Student: The target is an AsnC family transcriptional regulator from Cupriavidus: MPLPTLQLALRLDRADVFGSLEWVLASARRTGLALRQLQVDSERGHMVNLCCEAPAADLLHLFVRRVGYGVEVEVVDAEFSDDVDMLLVGCVEVEAEAAHA

The starting binder is this nanobody: QLQLVESGGGLVQAGGSMRLSCAASGTIGLDVVGWHRQAPGKQRELVARIQFTRLSYDDSVKGRFTISRDNTKNTVYLQMNSLKVEDTAVYYCAAYDILRGLRSDDPDYWGQGTQVTVSS

Structure prediction before any mutation:
Amino acid sequence: MPLPTLQLALRLDRADVFGSLEWVLASARRTGLALRQLQVDSERGHMVNLCCEAPAADLLHLFVRRVGYGVEVEVVDAEFSDDVDMLLVGCVEVEAEAAHA
Amino acid sequence: QLQLVESGGGLVQAGGSMRLSCAASGTIGLDVVGWHRQAPGKQRELVARIQFTRLSYDDSVKGRFTISRDNTKNTVYLQMNSLKVEDTAVYYCAAYDILRGLRSDDPDYWGQGTQVTVSS
Repeated sequence: MPLPTLQLALRLDRADVFGSLEWVLASARRTGLALRQLQVDSERGHMVNLCCEAPAADLLHLFVRRVGYGVEVEVVDAEFSDDVDMLLVGCVEVEAEAAHA
Repeated sequence: QLQLVESGGGLVQAGGSMRLSCAASGTIGLDVVGWHRQAPGKQRELVARIQFTRLSYDDSVKGRFTISRDNTKNTVYLQMNSLKVEDTAVYYCAAYDILRGLRSDDPDYWGQGTQVTVSS
């Protein structure tokens, strides 16, 4: 059975991108999450996309709330895995089957 | 079962003030909540939002409206000052269930709406 996952999009404060990112990652580590993917796009206003796994979904929810109340971080989007979406396994985006016309 | 109940609407003279309240029942917190409005013949639009600690306002109300939240009463407020006739609308309280994800344009819960009418 796949572990619960979180796909999280964040905007970091430009004044301290390194410090904000370090805080986010430390928060994930302290919450007990496994980091599976991290993407940083400085050309789009310091957007960070990360994907995490956890042994329980409650840990992912707790993490989103912790980050959401962070001073230098804005949560732009958060998506949790659900029981009916078997196409998203962990943090690897499953290739969509070719569209058949 | 989460329910959102608005109150405080009514008739007010232009230049006046009014405070809307939204009481939430159920177990879902008010981490992401907001106020929307719908004027006659127009689309519903976001007026003000609290996302965790961040407050945001539509440009048309910035400086005149203030959104706030009282977690001890499980209530969110919209203080409206310097009201204009164009503020006339049905105002809706909305909330997100962050356990179902956070999509910027699609609140998970809506109240029934309260009418605000600003007369000249």

How does it sit on the target?

Tutor: All structures and binding effects here come from computer prediction, not laboratory tests. Numbering is sequential along each chain, with no antibody scheme.

In CDR1, Asp31 forms a salt bridge with target Arg65 and both hydrogen-bonds to and rests against target Tyr69. In CDR2, Gln51 hydrogen-bonds to the backbone of target Val75, Phe52 covers target Gly68, Tyr69 and Val75, Thr53 touches target Tyr69, and Arg54 pairs with target Glu74. In CDR3, Ile98 and Leu99 lean on the target's helix at Arg65 and His61 respectively, while Leu102 makes a backbone-to-backbone hydrogen bond with target Ala78.

Student: Does the first step, p.Asp31Tyr + p.Arg103Gln, undermine what the binder already does well?

Tutor: Yes, predicted binding suffers badly, and no reliable pose emerges. Tyrosine cannot replace Asp31's salt bridge to target Arg65, whereas Arg103 only grazed target Asp77. That makes position 31 the likelier cause, though the swaps are not separated.

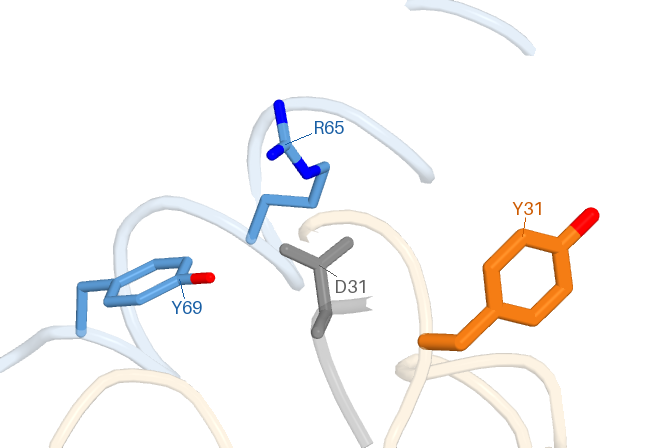
The p.Asp31Tyr swap laid onto the earlier pose, with the old side chain gray, the new one orange, and target Arg65 and Tyr69 blue. Here and below, any dashes link polar atoms that lie close in one sampled model; some don't hold up in repeat predictions, and the text doesn't count them.

Student: Does p.Arg54Lys + p.Leu99Ala give better affinity than the starting design has?

Tutor: Yes, better predicted affinity, and both swaps carry forward. Lys54 keeps the packing and salt bridge with target Glu74, despite sitting near the like charge of target Arg11. Ala99 still touches target His61, and Ile98 gains contact with target Val64. A smaller residue at 99 may let the loop settle against the helix, but either swap could be responsible.

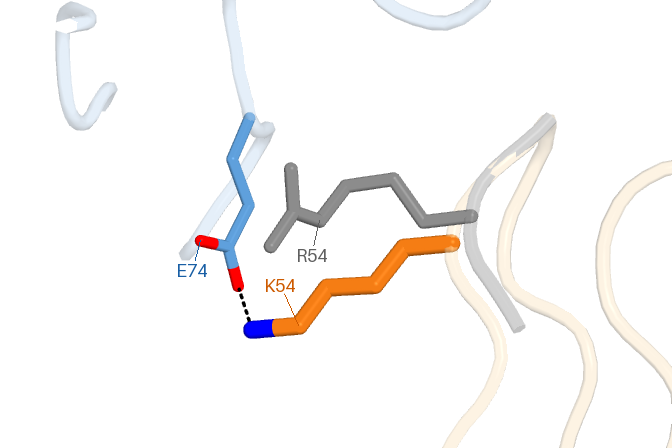
The p.Arg54Lys swap beside target Glu74.

Student: Is binding preserved, improved or reduced following p.Lys54Tyr?

Tutor: Sharply reduced, in the prediction. The binder has no dependable placement, so Lys54 stays. A bulky, neutral ring cannot form lysine's salt bridge with target Glu74 and may fit poorly where a flexible chain lay.

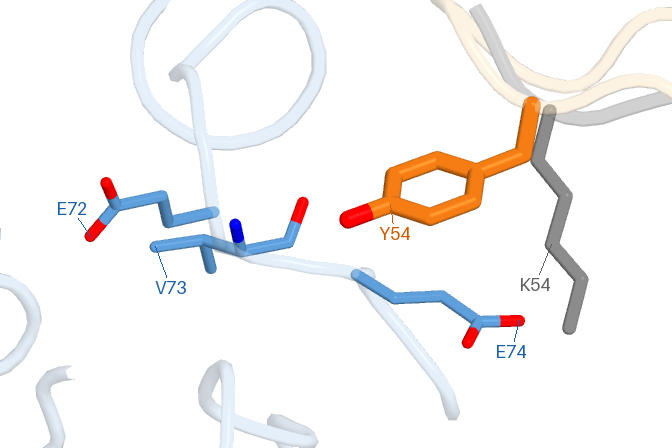
The p.Lys54Tyr swap with target Glu72, Val73 and Glu74.

Student: Is p.Ala99Leu + p.Gly101Arg neutral for binding?

Tutor: No, it is predicted to be very detrimental. Gly101 only brushed target Ala78 and Phe80, while Arg101 gains a salt bridge with target Glu79, and Leu99 still meets target His61. However, Asp31 loses its packing against target Arg65, and Ile98 loses target Val64. The added bulk may shift the binder along the helix, outweighing the new charge pair.

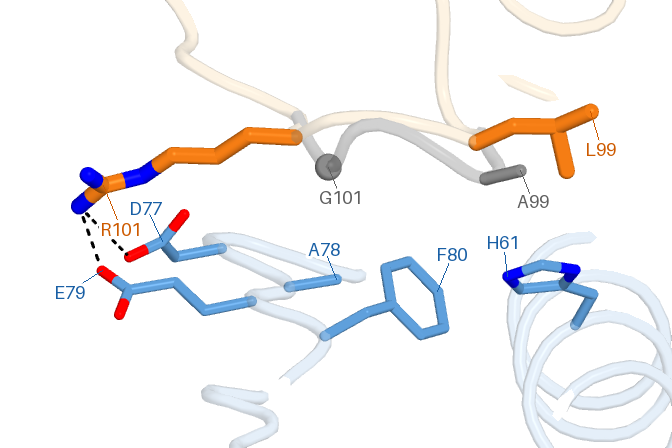
The p.Ala99Leu + p.Gly101Arg swaps with target His61 and Asp77 through Phe80.

Student: Does p.Asp31Glu + p.Leu102Phe undermine the best design so far?

Tutor: Yes, it weakens modelled binding. Phe102 keeps the backbone bond to target Ala78 and spreads over target Val75, Val76 and Asp77. Glu31 retains the salt bridge to target Arg65 but loses its contacts with target Tyr69, and Ile98 comes off target Arg65. Aspartate's shorter reach may matter as well as its charge, although neither swap is isolated.

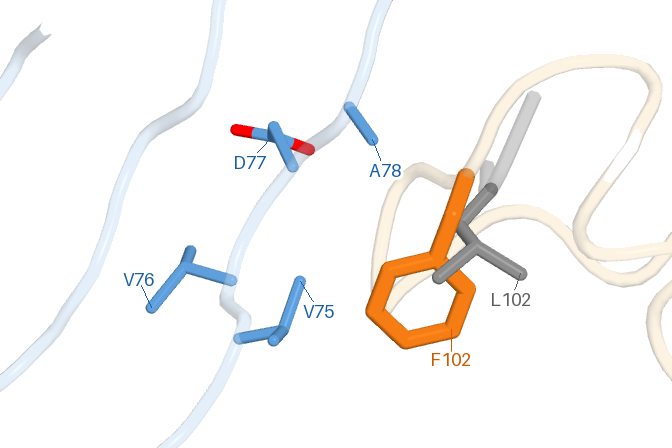
The p.Leu102Phe swap with target Val75 through Ala78.

Student: Does p.Gln51Asn give better affinity than the best design so far?

Tutor: Yes, computed affinity improves, and Asn51 is kept. The shorter amide makes the same hydrogen bond to the backbone of target Val75. Phe52 gains contact with target Arg65, while Lys54 stops resting on target Glu74. Perhaps the shorter link seats CDR2 more snugly.

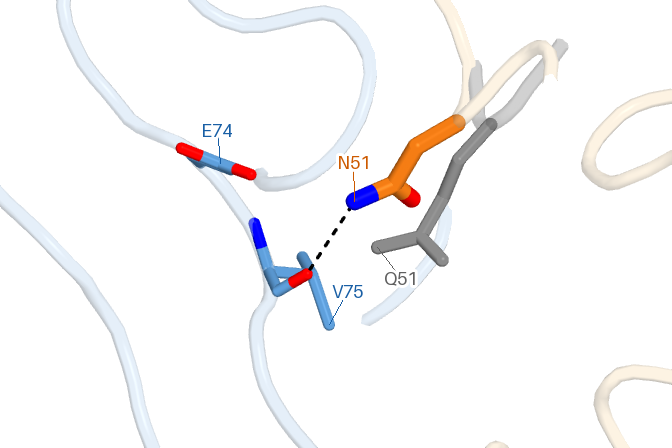
The p.Gln51Asn swap beside target Glu74 and Val75.

Student: Is binding preserved, improved or reduced after p.Asp31Tyr + p.Ala99Tyr?

Tutor: Predicted binding is greatly reduced, with no trustworthy pose. The charge partner for target Arg65 disappears again, and a large ring replaces the methyl beside target His61. Either could disrupt the fit.

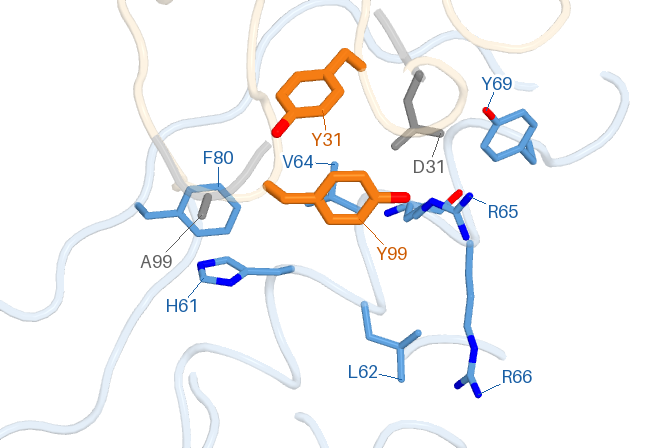
The p.Asp31Tyr + p.Ala99Tyr swaps laid onto the earlier pose, with target residues including His61, Arg65 and Tyr69.

Student: Is p.Thr53Met a neutral change?

Tutor: No, it is expected to harm binding. Met53 touches target Tyr69, as threonine did, and also reaches target Val71, but Ile98 loses contact with target Phe80. Extra hydrophobic reach in one loop may unsettle another.

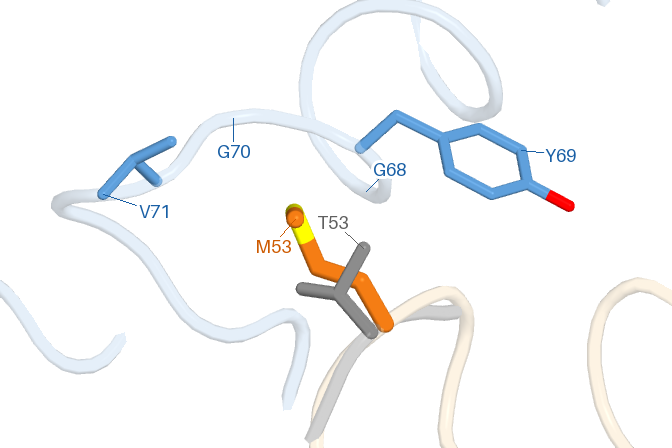
The p.Thr53Met swap with target Gly68 through Val71.

Student: Does p.Thr53Arg + p.Ala99Leu undermine the existing fit?

Tutor: Yes, predicted binding falls. Arg53 adds a hydrogen bond to the backbone of target Tyr69 and contact with target Val71. Its neighbour Lys54, by now bonded to the backbone of target Gly70 and Val73, trades those bonds for one to target Val71 and packing against target Glu74. Leu99 keeps target His61, but Ile98 loses target Val64. Either rearrangement could explain the cost.

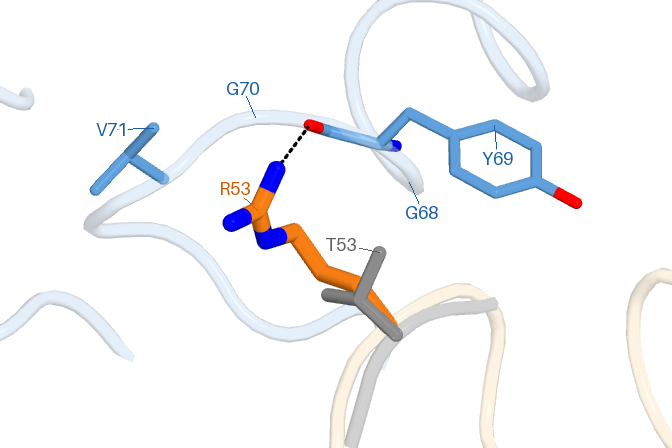
The p.Thr53Arg swap with target Gly68 through Val71.

Student: Does p.Phe52Leu + p.Lys54Ile bring better affinity?

Tutor: No, far poorer predicted affinity, and the pose becomes uncertain. Phe52's ring lay across target Arg65, Gly68, Tyr69 and Val75, a patch leucine may cover less well. Isoleucine also lacks the amino group with which Lys54 bonds to the target's backbone. Their shares of the loss are unknown.

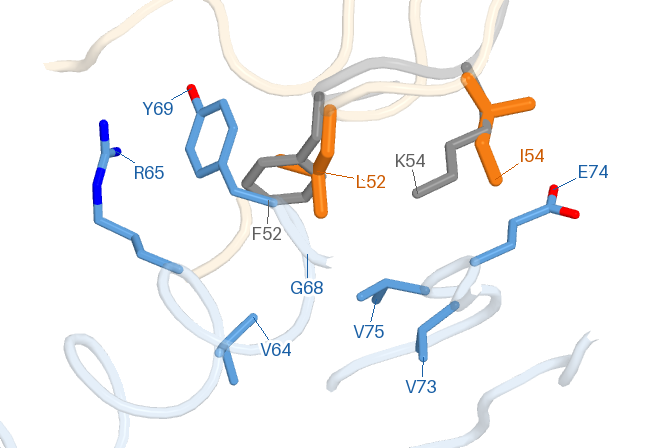
The p.Phe52Leu + p.Lys54Ile swaps with target residues including Arg65, Tyr69, Val73 and Val75.

Student: Is binding preserved, improved or reduced with p.Gly101Val?

Tutor: Heavily reduced, as modelled. Val101 only skims target Ala78 and Glu79, while Asp31 loses packing against target Arg65, and Ile98 loses target Val64 and Phe80. Since glycine itself made little contact, it may serve by allowing a loop shape that branched valine resists.

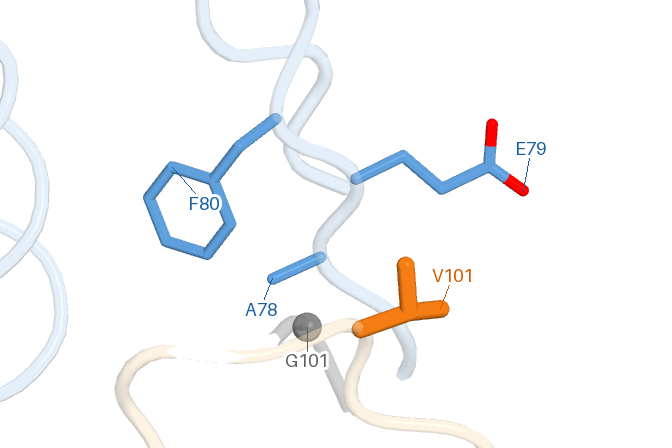
The p.Gly101Val swap near target Ala78, Glu79 and Phe80.

Student: Is p.Thr53Asn neutral as far as binding goes?

Tutor: No, it is predicted to be beneficial, and it joins the best design so far. Asn53 stays against target Tyr69 and adds a hydrogen bond to its backbone, while Lys54 gains one to the backbone of target Gly68. Arg53 made that Tyr69 bond too, but the compact amide seems to supply it without displacing the lysine.

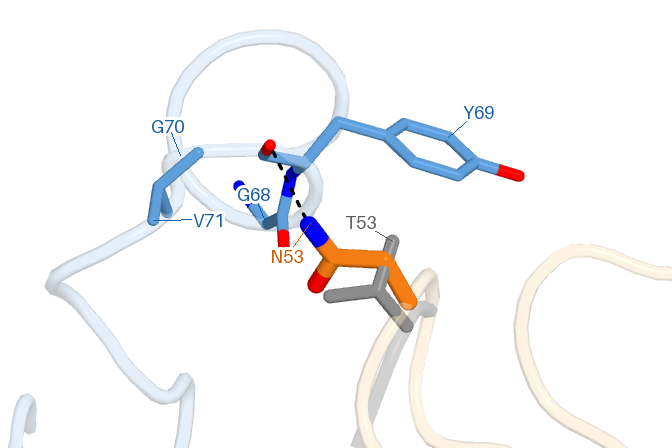
The p.Thr53Asn swap with target Gly68 through Val71.

Student: Does p.Asp105Ser undermine what that design does well?

Tutor: No, it keeps pace in predicted binding. Neither residue makes lasting contact with the target, which probably explains the indifference. Asp105 stays.

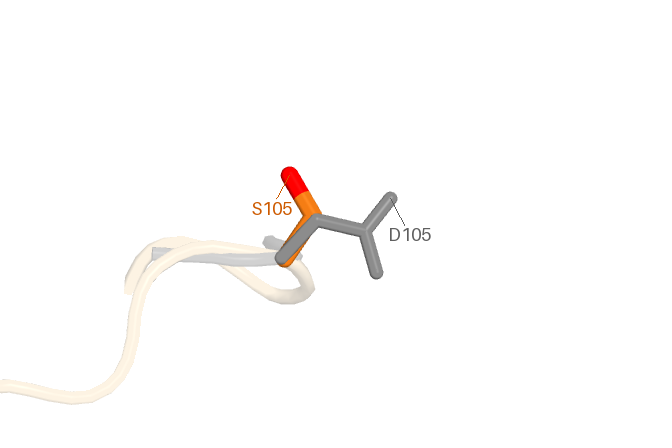
The p.Asp105Ser swap, with no target residue close enough to draw.

Student: Does p.Phe52Lys give the binder better affinity?

Tutor: No, computed affinity is much poorer, and no convincing pose remains. Phenylalanine offered a broad, nonpolar face between the target's helix and strand. Lysine removes that face and could put a positive charge beside target Arg65.

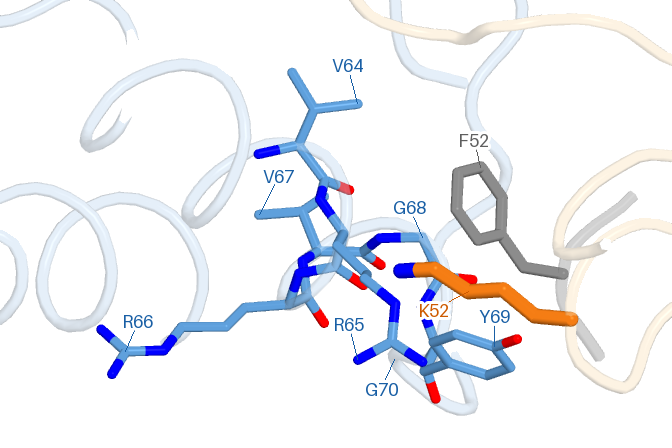
The p.Phe52Lys swap laid onto the earlier pose, with target Val64 through Gly70.

Student: Is binding preserved, improved or reduced following p.Ala99Trp?

Tutor: Reduced, by prediction. Trp99 keeps contact with target His61, adds a backbone hydrogen bond to it and reaches target Asp58. Yet Ile98 loses target Val64, and Leu102 loses its packing against target Ala78. The large ring may prop the rest of CDR3 away.

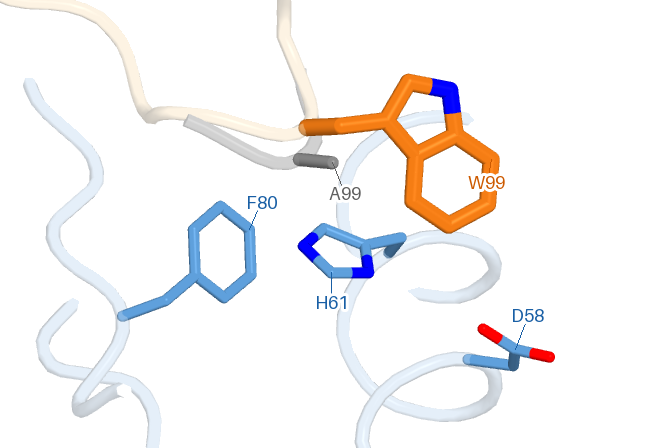
The p.Ala99Trp swap with target Asp58, His61 and Phe80.

Student: Is p.Gly101Leu a neutral step?

Tutor: No, it is detrimental to modelled binding. Leu101 reaches target Glu79, but packing is lost between Ile98 and target Val64, and between Leu102 and target Ala78. A side chain here again seems to distort the loop, though leucine costs less than valine, so size alone is not the explanation.

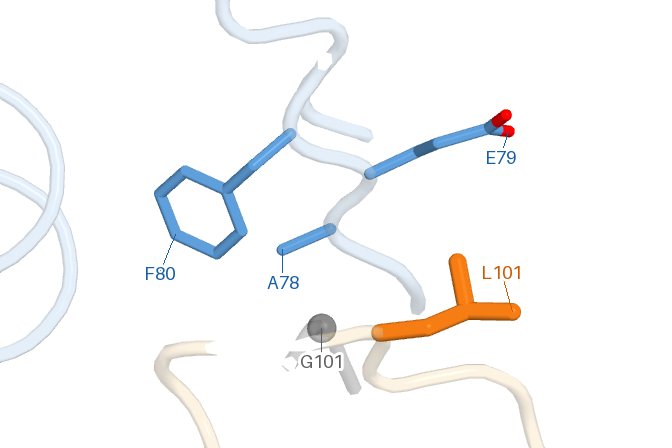
The p.Gly101Leu swap near target Ala78, Glu79 and Phe80.

Student: Which design comes out best overall?

Tutor: The one carrying p.Gln51Asn + p.Thr53Asn + p.Arg54Lys + p.Leu99Ala, with a confidently modelled interface and far better predicted binding than the start: QLQLVESGGGLVQAGGSMRLSCAASGTIGLDVVGWHRQAPGKQRELVARINFNKLSYDDSVKGRFTISRDNTKNTVYLQMNSLKVEDTAVYYCAAYDIARGLRSDDPDYWGQGTQVTVSS

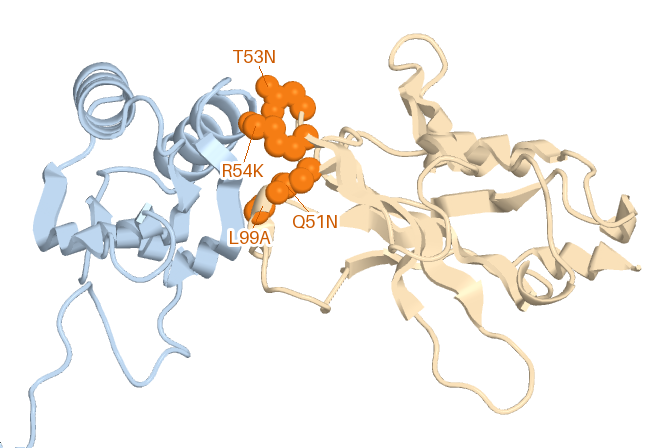
The final complex, with the target pale blue, the binder pale orange and the side chains that differ from the start as orange spheres.

Student: What does this target want from a binder?

Tutor: The predictions favor a short acid at binder position 31, engaging target Arg65 and Tyr69, and an aromatic ring at 52, spanning helix and strand. Around that ring they favor side chains that hydrogen-bond to the target's backbone: Asn51 to Val75, Asn53 to Tyr69, and Lys54 to Gly68, Gly70 and Val73.

In CDR3, they favor small residues at 99 and 101, apparently so that hydrophobic Ile98 can lie against target His61, Val64 and Arg65 while Leu102 pairs with the backbone of target Ala78. They argue against bulk at 99 or 101, long side chains at 53, and giving up the acid at 31, the ring at 52 or the positive group at 54. On this surface, the contacts a larger side chain gains often come at the expense of ones the binder already has.